The target is the KH type-2 domain of the GTPase Era from Pseudomonas savastanoi pv. phaseolicola: VREKIMRQLGAELPYQITVEIEEFKQQGRTLHIHALILVERDGQKKIIIGDKGDRIKRIGSDARRDMELLFDSKVMLNLWVKVKG

The starting binder is a nanobody: QVQLVESGGGVVQTGDSLMLSCTVSGHTSGIKMLGWFRQTPRKQREFVAAISADGIIPIYGNSVKGRFTVSRDNAKNMVYLRMNSLKPEDTAVYFCAVLLRPTPKPFEPEKYSYWGQGTQVTVSS

Predicted complex (target, then binder):
């Protein structure tokens, strides 16, 4: 997830970005994961979300694929961004 | 072959914080996740936390969620467990372990291939 964020942001490193898993639950053959991206400032949140949410949608798709490989399972991923604090 | 050495255990008071470290060496390229487990003399090993090899995806056991933080320093082959708001029930031997194969159940100790010798954490009331 963080790697996908960096890939979408290009050379705009290093932001202090934390990923937290709020739910990790197997329902049938699908692993349901709720993930939260924590950023330090509202500006960083806007950058990650992108225009009409296009960037966070791309991040989510790539992250889901990576998680499916890591956990050897189909993954239903819900991803959102929150400002620390 | 992977070798794991835990450190940072000790005796602390209820409410204190403590940080455990795990040094990971050997053939590390196949590691998928690194986990922390704990064990008391009369119980099975309990899942505490795990983090993906790239340091991005942490997973926590329900009893420690919100109090413990797992992290990884990839440059130093180190995995950390920061334990806050410690309680007497957190008293245990804490083990670091590595997961070599993808699994939907990274909380199960039998999925982990290599284990450290453990470090004792004792929380006094």
């Amino acid at each position: 997830v963080r790697e996908k964020i960096m890939r979408q942001l290009g050379a705009e490193l290093p932001y202090q970005i934390t990923v937290e898993i709020e739910e990790f639950k197997q329902q049938g053959r699908t692993l349901h994961i709720h993930a939260l991206i924590l950023v330090e400032r509202d500006g960083q949140k806007k950058i990650i979300i992108g225009d009409k949410g296009d960037r966070i949608k791309r991040i989510g798709s790539d992250a889901r694929r990576d998680m499916e490989l890591l956990f050897d399972s189909k993954v239903m991923l819900n991803l959102w961004v929150k400002v620390k604090g | 072959q992977v070798q794991l050495v835990e450190s940072g255990g000790g005796v602390v008071q209820t409410g204190d914080s403590l940080m455990l470290s795990c040094t990971v060496s050997g053939h590390t390229s196949g590691i998928k996740m690194l986990g922390w487990f704990r064990q008391t003399p009369r119980k099975q090993r309990e899942f505490v936390a795990a983090i993906s090899a790239d340091g991005i995806i942490p997973i926590y056991g329900n009893s420690v969620k919100g109090r413990f933080t797992v992290s990884r320093d990839n440059a130093k082959n180190m995995v950390y467990l920061r334990m806050n708001s410690l309680k007497p029930e957190d008293t245990a031997v804490y083990f670091c372990a590595v997961l070599l194969r993808p699994t939907p159940k990274p909380f199960e100790p039998e999925k982990y291939s290599y284990w450290g010798q453990g470090t004792q954490v004792t929380v006094s009331s």

The site spans a target strand around Val19 to Phe24 and a helix carrying Met67, Leu70 and Phe71, followed by Asp72 in a loop. The nanobody engages it mainly through CDR2 isoleucines and CDR3 prolines. Numbering is sequential along each chain. All structures and binding effects here are computed predictions, with no experimental measurements behind them.

## Trial 1

Asp54→Leu + Thr103→Met is disfavored by the calculation. Binder Asp54 sits near the target's Glu3, so leucine should remove a repulsion, while Thr103 only grazes target residues 70 to 72. The variant cannot be placed reliably, leaving the loss unexplained.

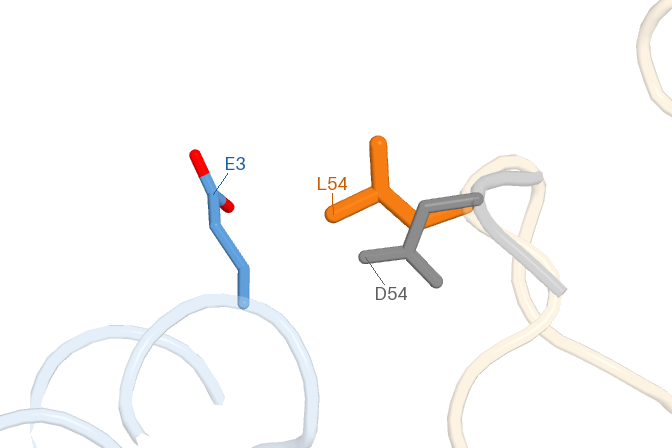
Asp54→Leu overlaid on the earlier pose near target Glu3, with the old side chain gray, the new one orange and target residues blue. Dashes in these pictures mark polar contacts in a single prediction; the description keeps to bonds found in a majority of the models.

## Trial 2

With Pro102→Ile + Lys105→Ala, predicted affinity is lower. In CDR3, Pro102 rests on the target's Asp72 and Lys105 brushes its Gln26. The new contacts are uncertain, but losing a proline ring may loosen the loop.

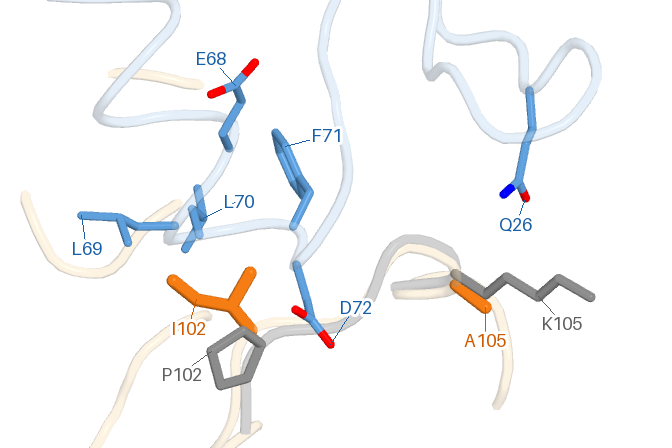
Pro102→Ile + Lys105→Ala on the earlier pose, near target Gln26 and Asp72.

## Trial 3

Ile56→Leu + Thr103→Ile is computed to be unfavorable. Ile56 in CDR2 lies against the target's Val1, Arg2 and Glu3. Leucine is similarly hydrophobic but branches differently; without a dependable pose, neither change can be singled out.

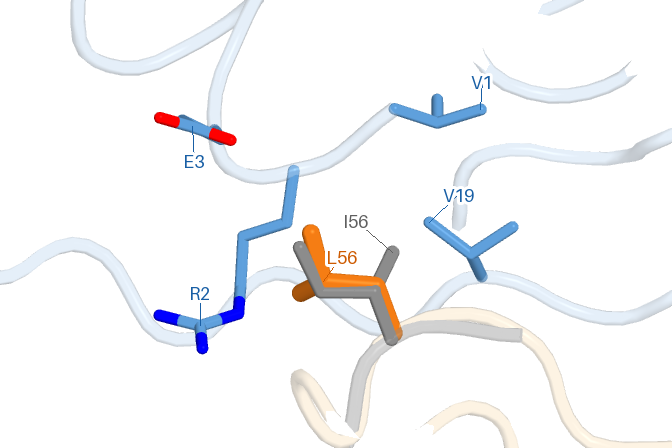
Ile56→Leu on the earlier pose, beside target Val1, Arg2 and Glu3.

## Trial 4

Ser52→Gly + Ile59→Thr is less likely to bind, by the model. Ser52 skims the target's Leu70, while Ile59 nestles against its Phe24 and Phe71. The variant's position is unresolved, though a smaller, polar threonine probably suits those aromatic rings poorly.

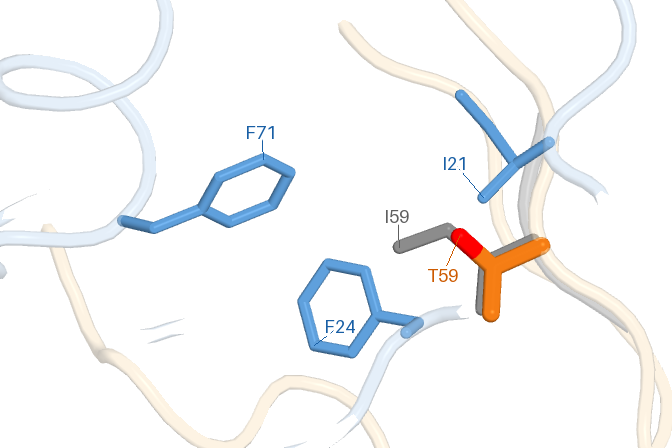
Ile59→Thr on the earlier pose, among target Ile21, Phe24 and Phe71.

## Trial 5

The calculation disfavors Thr103→Lys + Pro106→Asn. Binder Pro106 meets the same target phenylalanines from CDR3. No clear pose emerges, but asparagine could cost both nonpolar contact and loop stiffness.

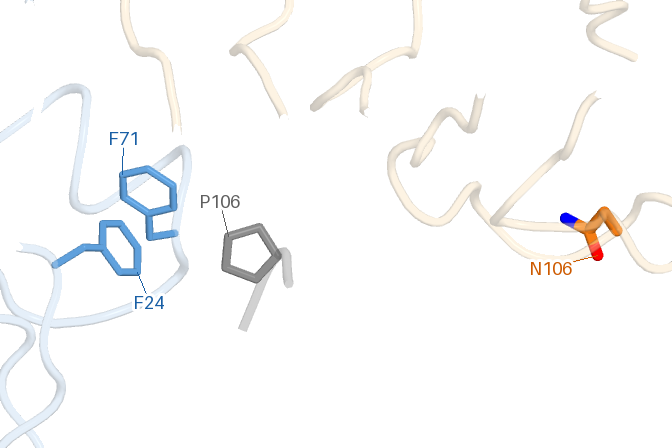
Pro106→Asn on the earlier pose, by target Phe24 and Phe71.

## Trial 6

Pro58→Arg + Pro106→Arg lowers predicted affinity. Pro58 in CDR2 hardly reaches the target's Val19 and Ile21, so it has little contact to lose. Arg106 would bring a charge to the aromatic patch, a possible penalty, although the variant has no trustworthy placement.

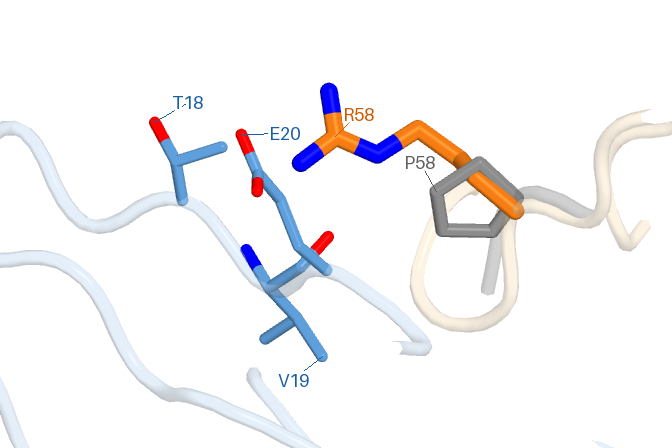
Pro58→Arg on the earlier pose, along target Thr18, Val19 and Glu20.

## Trial 7

Thr103→Ile + Lys105→Tyr is computed to be unfavorable, so the start remains the running best. Both original residues touch the target only lightly. Larger nonpolar surfaces might add packing, but the model settles on no convincing arrangement.

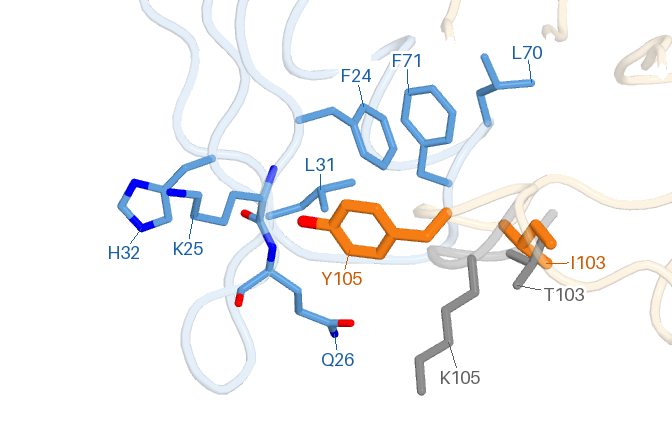
Thr103→Ile + Lys105→Tyr on the earlier pose, near target Gln26, Leu70 and Phe71.

## Trial 8

Pro58→Leu + Lys105→Arg is strongly favored by the calculation and becomes the running best. Where proline made slight contact, Leu58 lies against the target's Thr18 and forms backbone hydrogen bonds with its Val19 and Ile21. Proline lacks a backbone NH, so replacing it plausibly lets CDR2 pair with the target strand.

Nearby, binder Ile56 gains a backbone bond to target Val19, binder Tyr60 meets target Glu20, and binder Ile59 trades target Phe24 for Ile21. Arg105 has no lasting contact, which points toward Leu58 as the cause, though the changes are not tested separately.

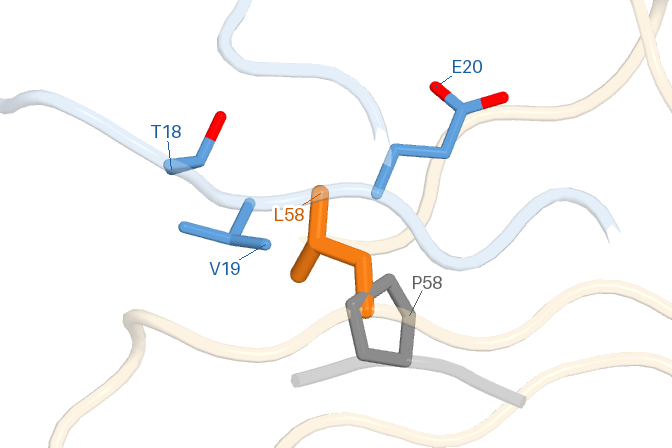
Pro58→Leu beside target Thr18, Val19 and Glu20.

## Trial 9

Predicted affinity is much lower with Leu58→Ala + Thr103→Ile. Ala58 keeps the strand bonds but loses the target's Thr18. In the running best, Thr103 has a backbone bond to target Leu70, which Ile103 lacks. Either loss could matter, and new packing of binder Ser52 against Leu70 does not compensate.

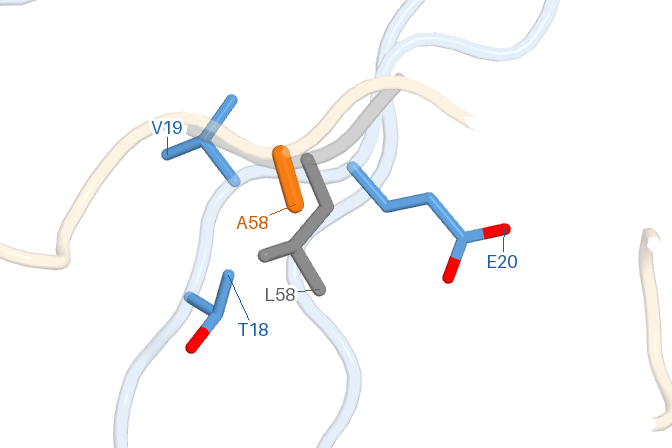
Leu58→Ala next to target Thr18, Val19 and Glu20.

## Trial 10

Leu58→Lys + Pro102→Tyr is far less likely to bind, by the model. This replaces the residues resting on target Thr18 and Asp72, and no reliable pose results. Lysine can still make backbone bonds, so its charge or a reshaped CDR3 may be responsible.

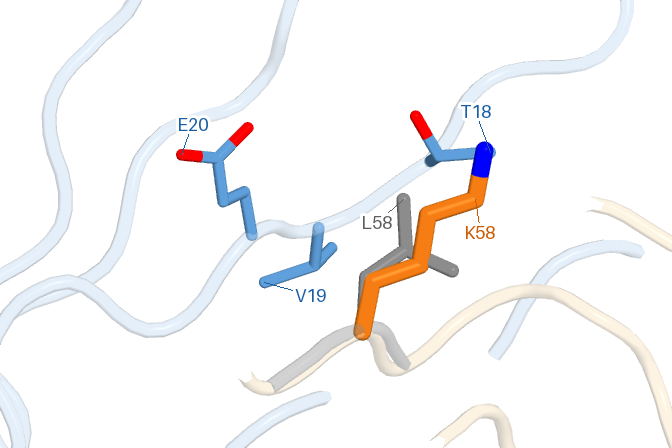
Leu58→Lys on the earlier pose, facing target Thr18, Val19 and Glu20.

## Trial 11

The calculation strongly disfavors Ile59→Tyr + Thr103→Trp. Ile59 fits against the target's Ile21 and Phe71, and Thr103 bonds to its Leu70. Bulky rings may crowd these close approaches, but their contacts cannot be established.

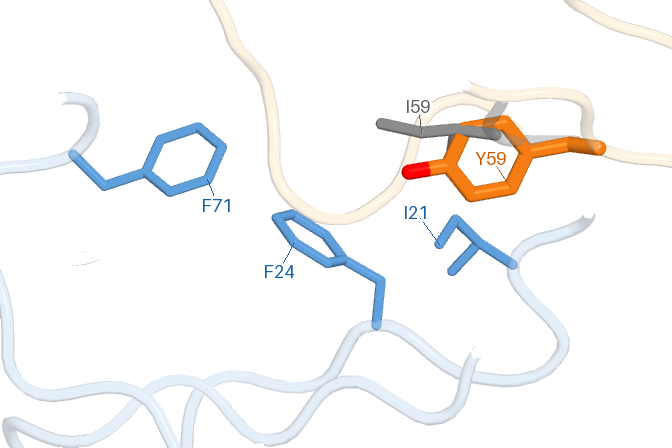
Ile59→Tyr among target Ile21, Phe24 and Phe71.

## Trial 12

Gly55→Asn + Pro104→Leu is computed to be highly unfavorable. Gly55 just reaches the target's Thr18, and Pro104 sits on its Leu31. Glycine and proline often shape turns, so either loop may be distorted, although the new geometry is uncertain.

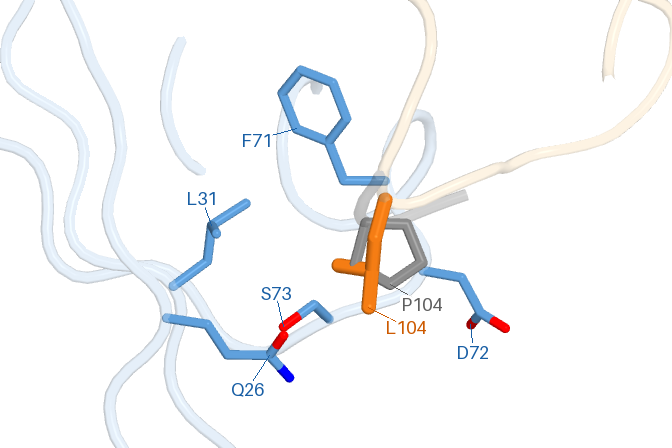
Pro104→Leu near target Gln26, Leu31 and Phe71.

## Trial 13

With Ile56→Asp + Pro102→Gln, predicted affinity falls sharply. Aspartate puts a charge where isoleucine touches the target's nonpolar Val1, and glutamine removes the ring against its Asp72. Both are plausible costs, with no credible pose to distinguish them.

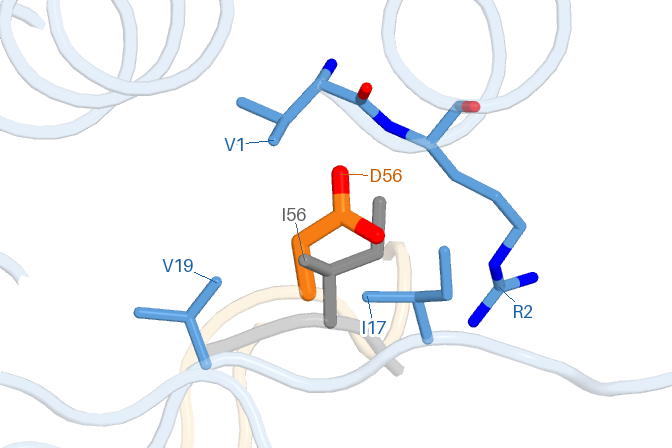
Ile56→Asp on the earlier pose, by target Val1, Arg2, Ile17 and Val19.

## Trial 14

With Ile56→Met + Phe107→Met, predicted affinity is higher, and both changes join the running best. Met56 keeps the backbone bond to target Val19 but gives up packing on Val1. Met107 in CDR3 contacts target Phe24, as phenylalanine did. Flexible methionines may fit more easily, but the contacts do not explain the gain.

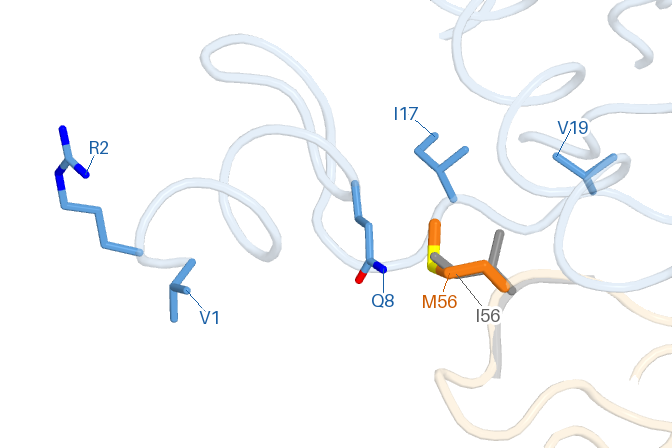
Ile56→Met near target Val1, Ile17 and Val19.

## Trial 15

Thr103→Tyr + Met107→Trp is much less likely to bind, by the model. The backbone bond to target Leu70 and the contact with target Phe24 both survive, yet the binder shifts, perhaps to accommodate the larger rings.

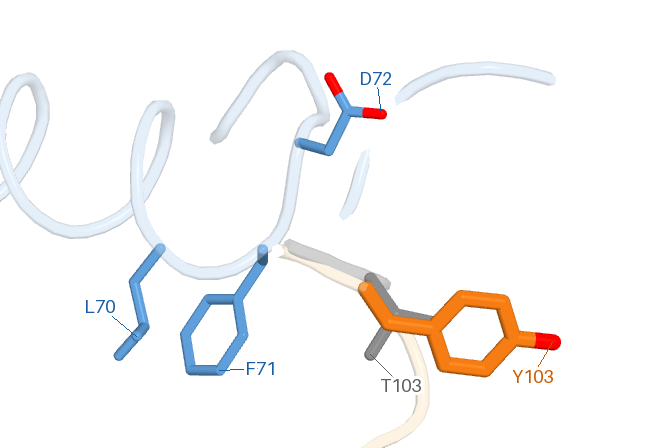
Thr103→Tyr beside target Leu70, Phe71 and Asp72.

## Trial 16

Met56→Phe + Thr103→Ala is disfavored by the calculation. Phe56 adds packing against the target's Arg2, Ile17 and Val19, and both positions keep their backbone bonds. The contacts leave the decline unexplained: touching more of the target need not improve a design.

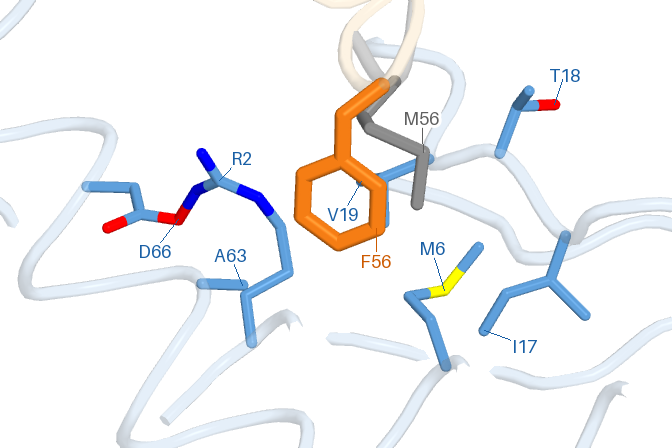
Met56→Phe among target Arg2, Ile17 and Val19.

## Trial 17

Leu58→Arg + Met107→Gln gives lower predicted affinity. Arg58 preserves the strand bonds and the contact with target Thr18, and binder Met56 picks up target Ile17. Polar Gln107, however, only grazes target Phe24, so reduced nonpolar packing is a possible cause.

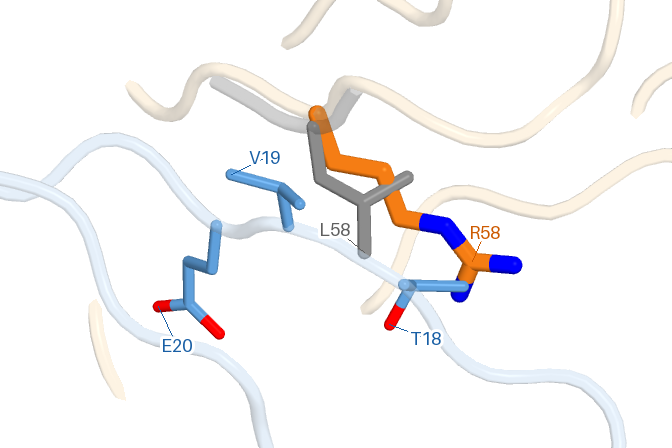
Leu58→Arg alongside target Thr18, Val19 and Glu20.

## What the predictions favor

The best design carries Ile56→Met + Pro58→Leu + Lys105→Arg + Phe107→Met: QVQLVESGGGVVQTGDSLMLSCTVSGHTSGIKMLGWFRQTPRKQREFVAAISADGMILIYGNSVKGRFTVSRDNAKNMVYLRMNSLKPEDTAVYFCAVLLRPTPRPMEPEKYSYWGQGTQVTVSS

The calculation strongly favors it over the start, with moderate confidence in the modelled interface.

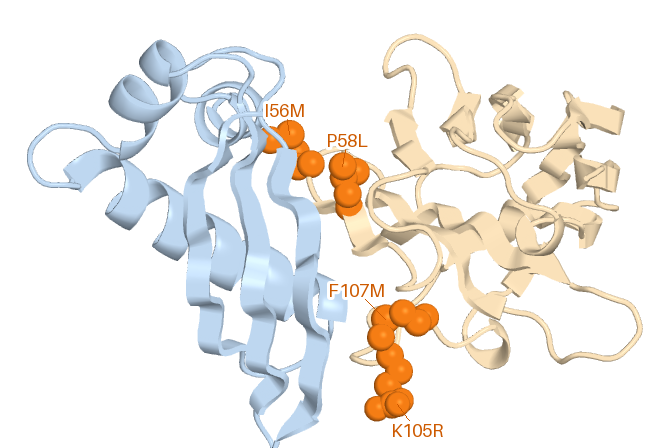
The final complex, with the target pale blue, the binder pale orange and changed side chains as orange spheres.

The predictions favor a CDR2 that pairs with the target's Val19 and Ile21 through the backbone of binder positions 56 and 58. Position 58 appears to want a free NH and enough side chain to reach target Thr18, as leucine offers, while methionine suits 56. Binder Ile57 and Ile59 supply aliphatic packing across target Ile21, Leu70 and Phe71, helped by Met33 in CDR1. From the framework, Tyr60 rests on target Glu20 and Lys65 bonds to the backbone of target Glu22.

In CDR3, the favored design keeps Pro102, Pro104 and Pro106 against the target's Asp72, Leu31 and phenylalanine pair, respectively. It also has Thr103 bonded to the backbone of target Leu70, and nonpolar Met107 on target Phe24.

The predictions argue against proline at 58, replacing those CDR3 prolines or Thr103, and putting polar or oversized groups against the target's phenylalanines. Because every change comes paired with another, these preferences for single positions remain inferences.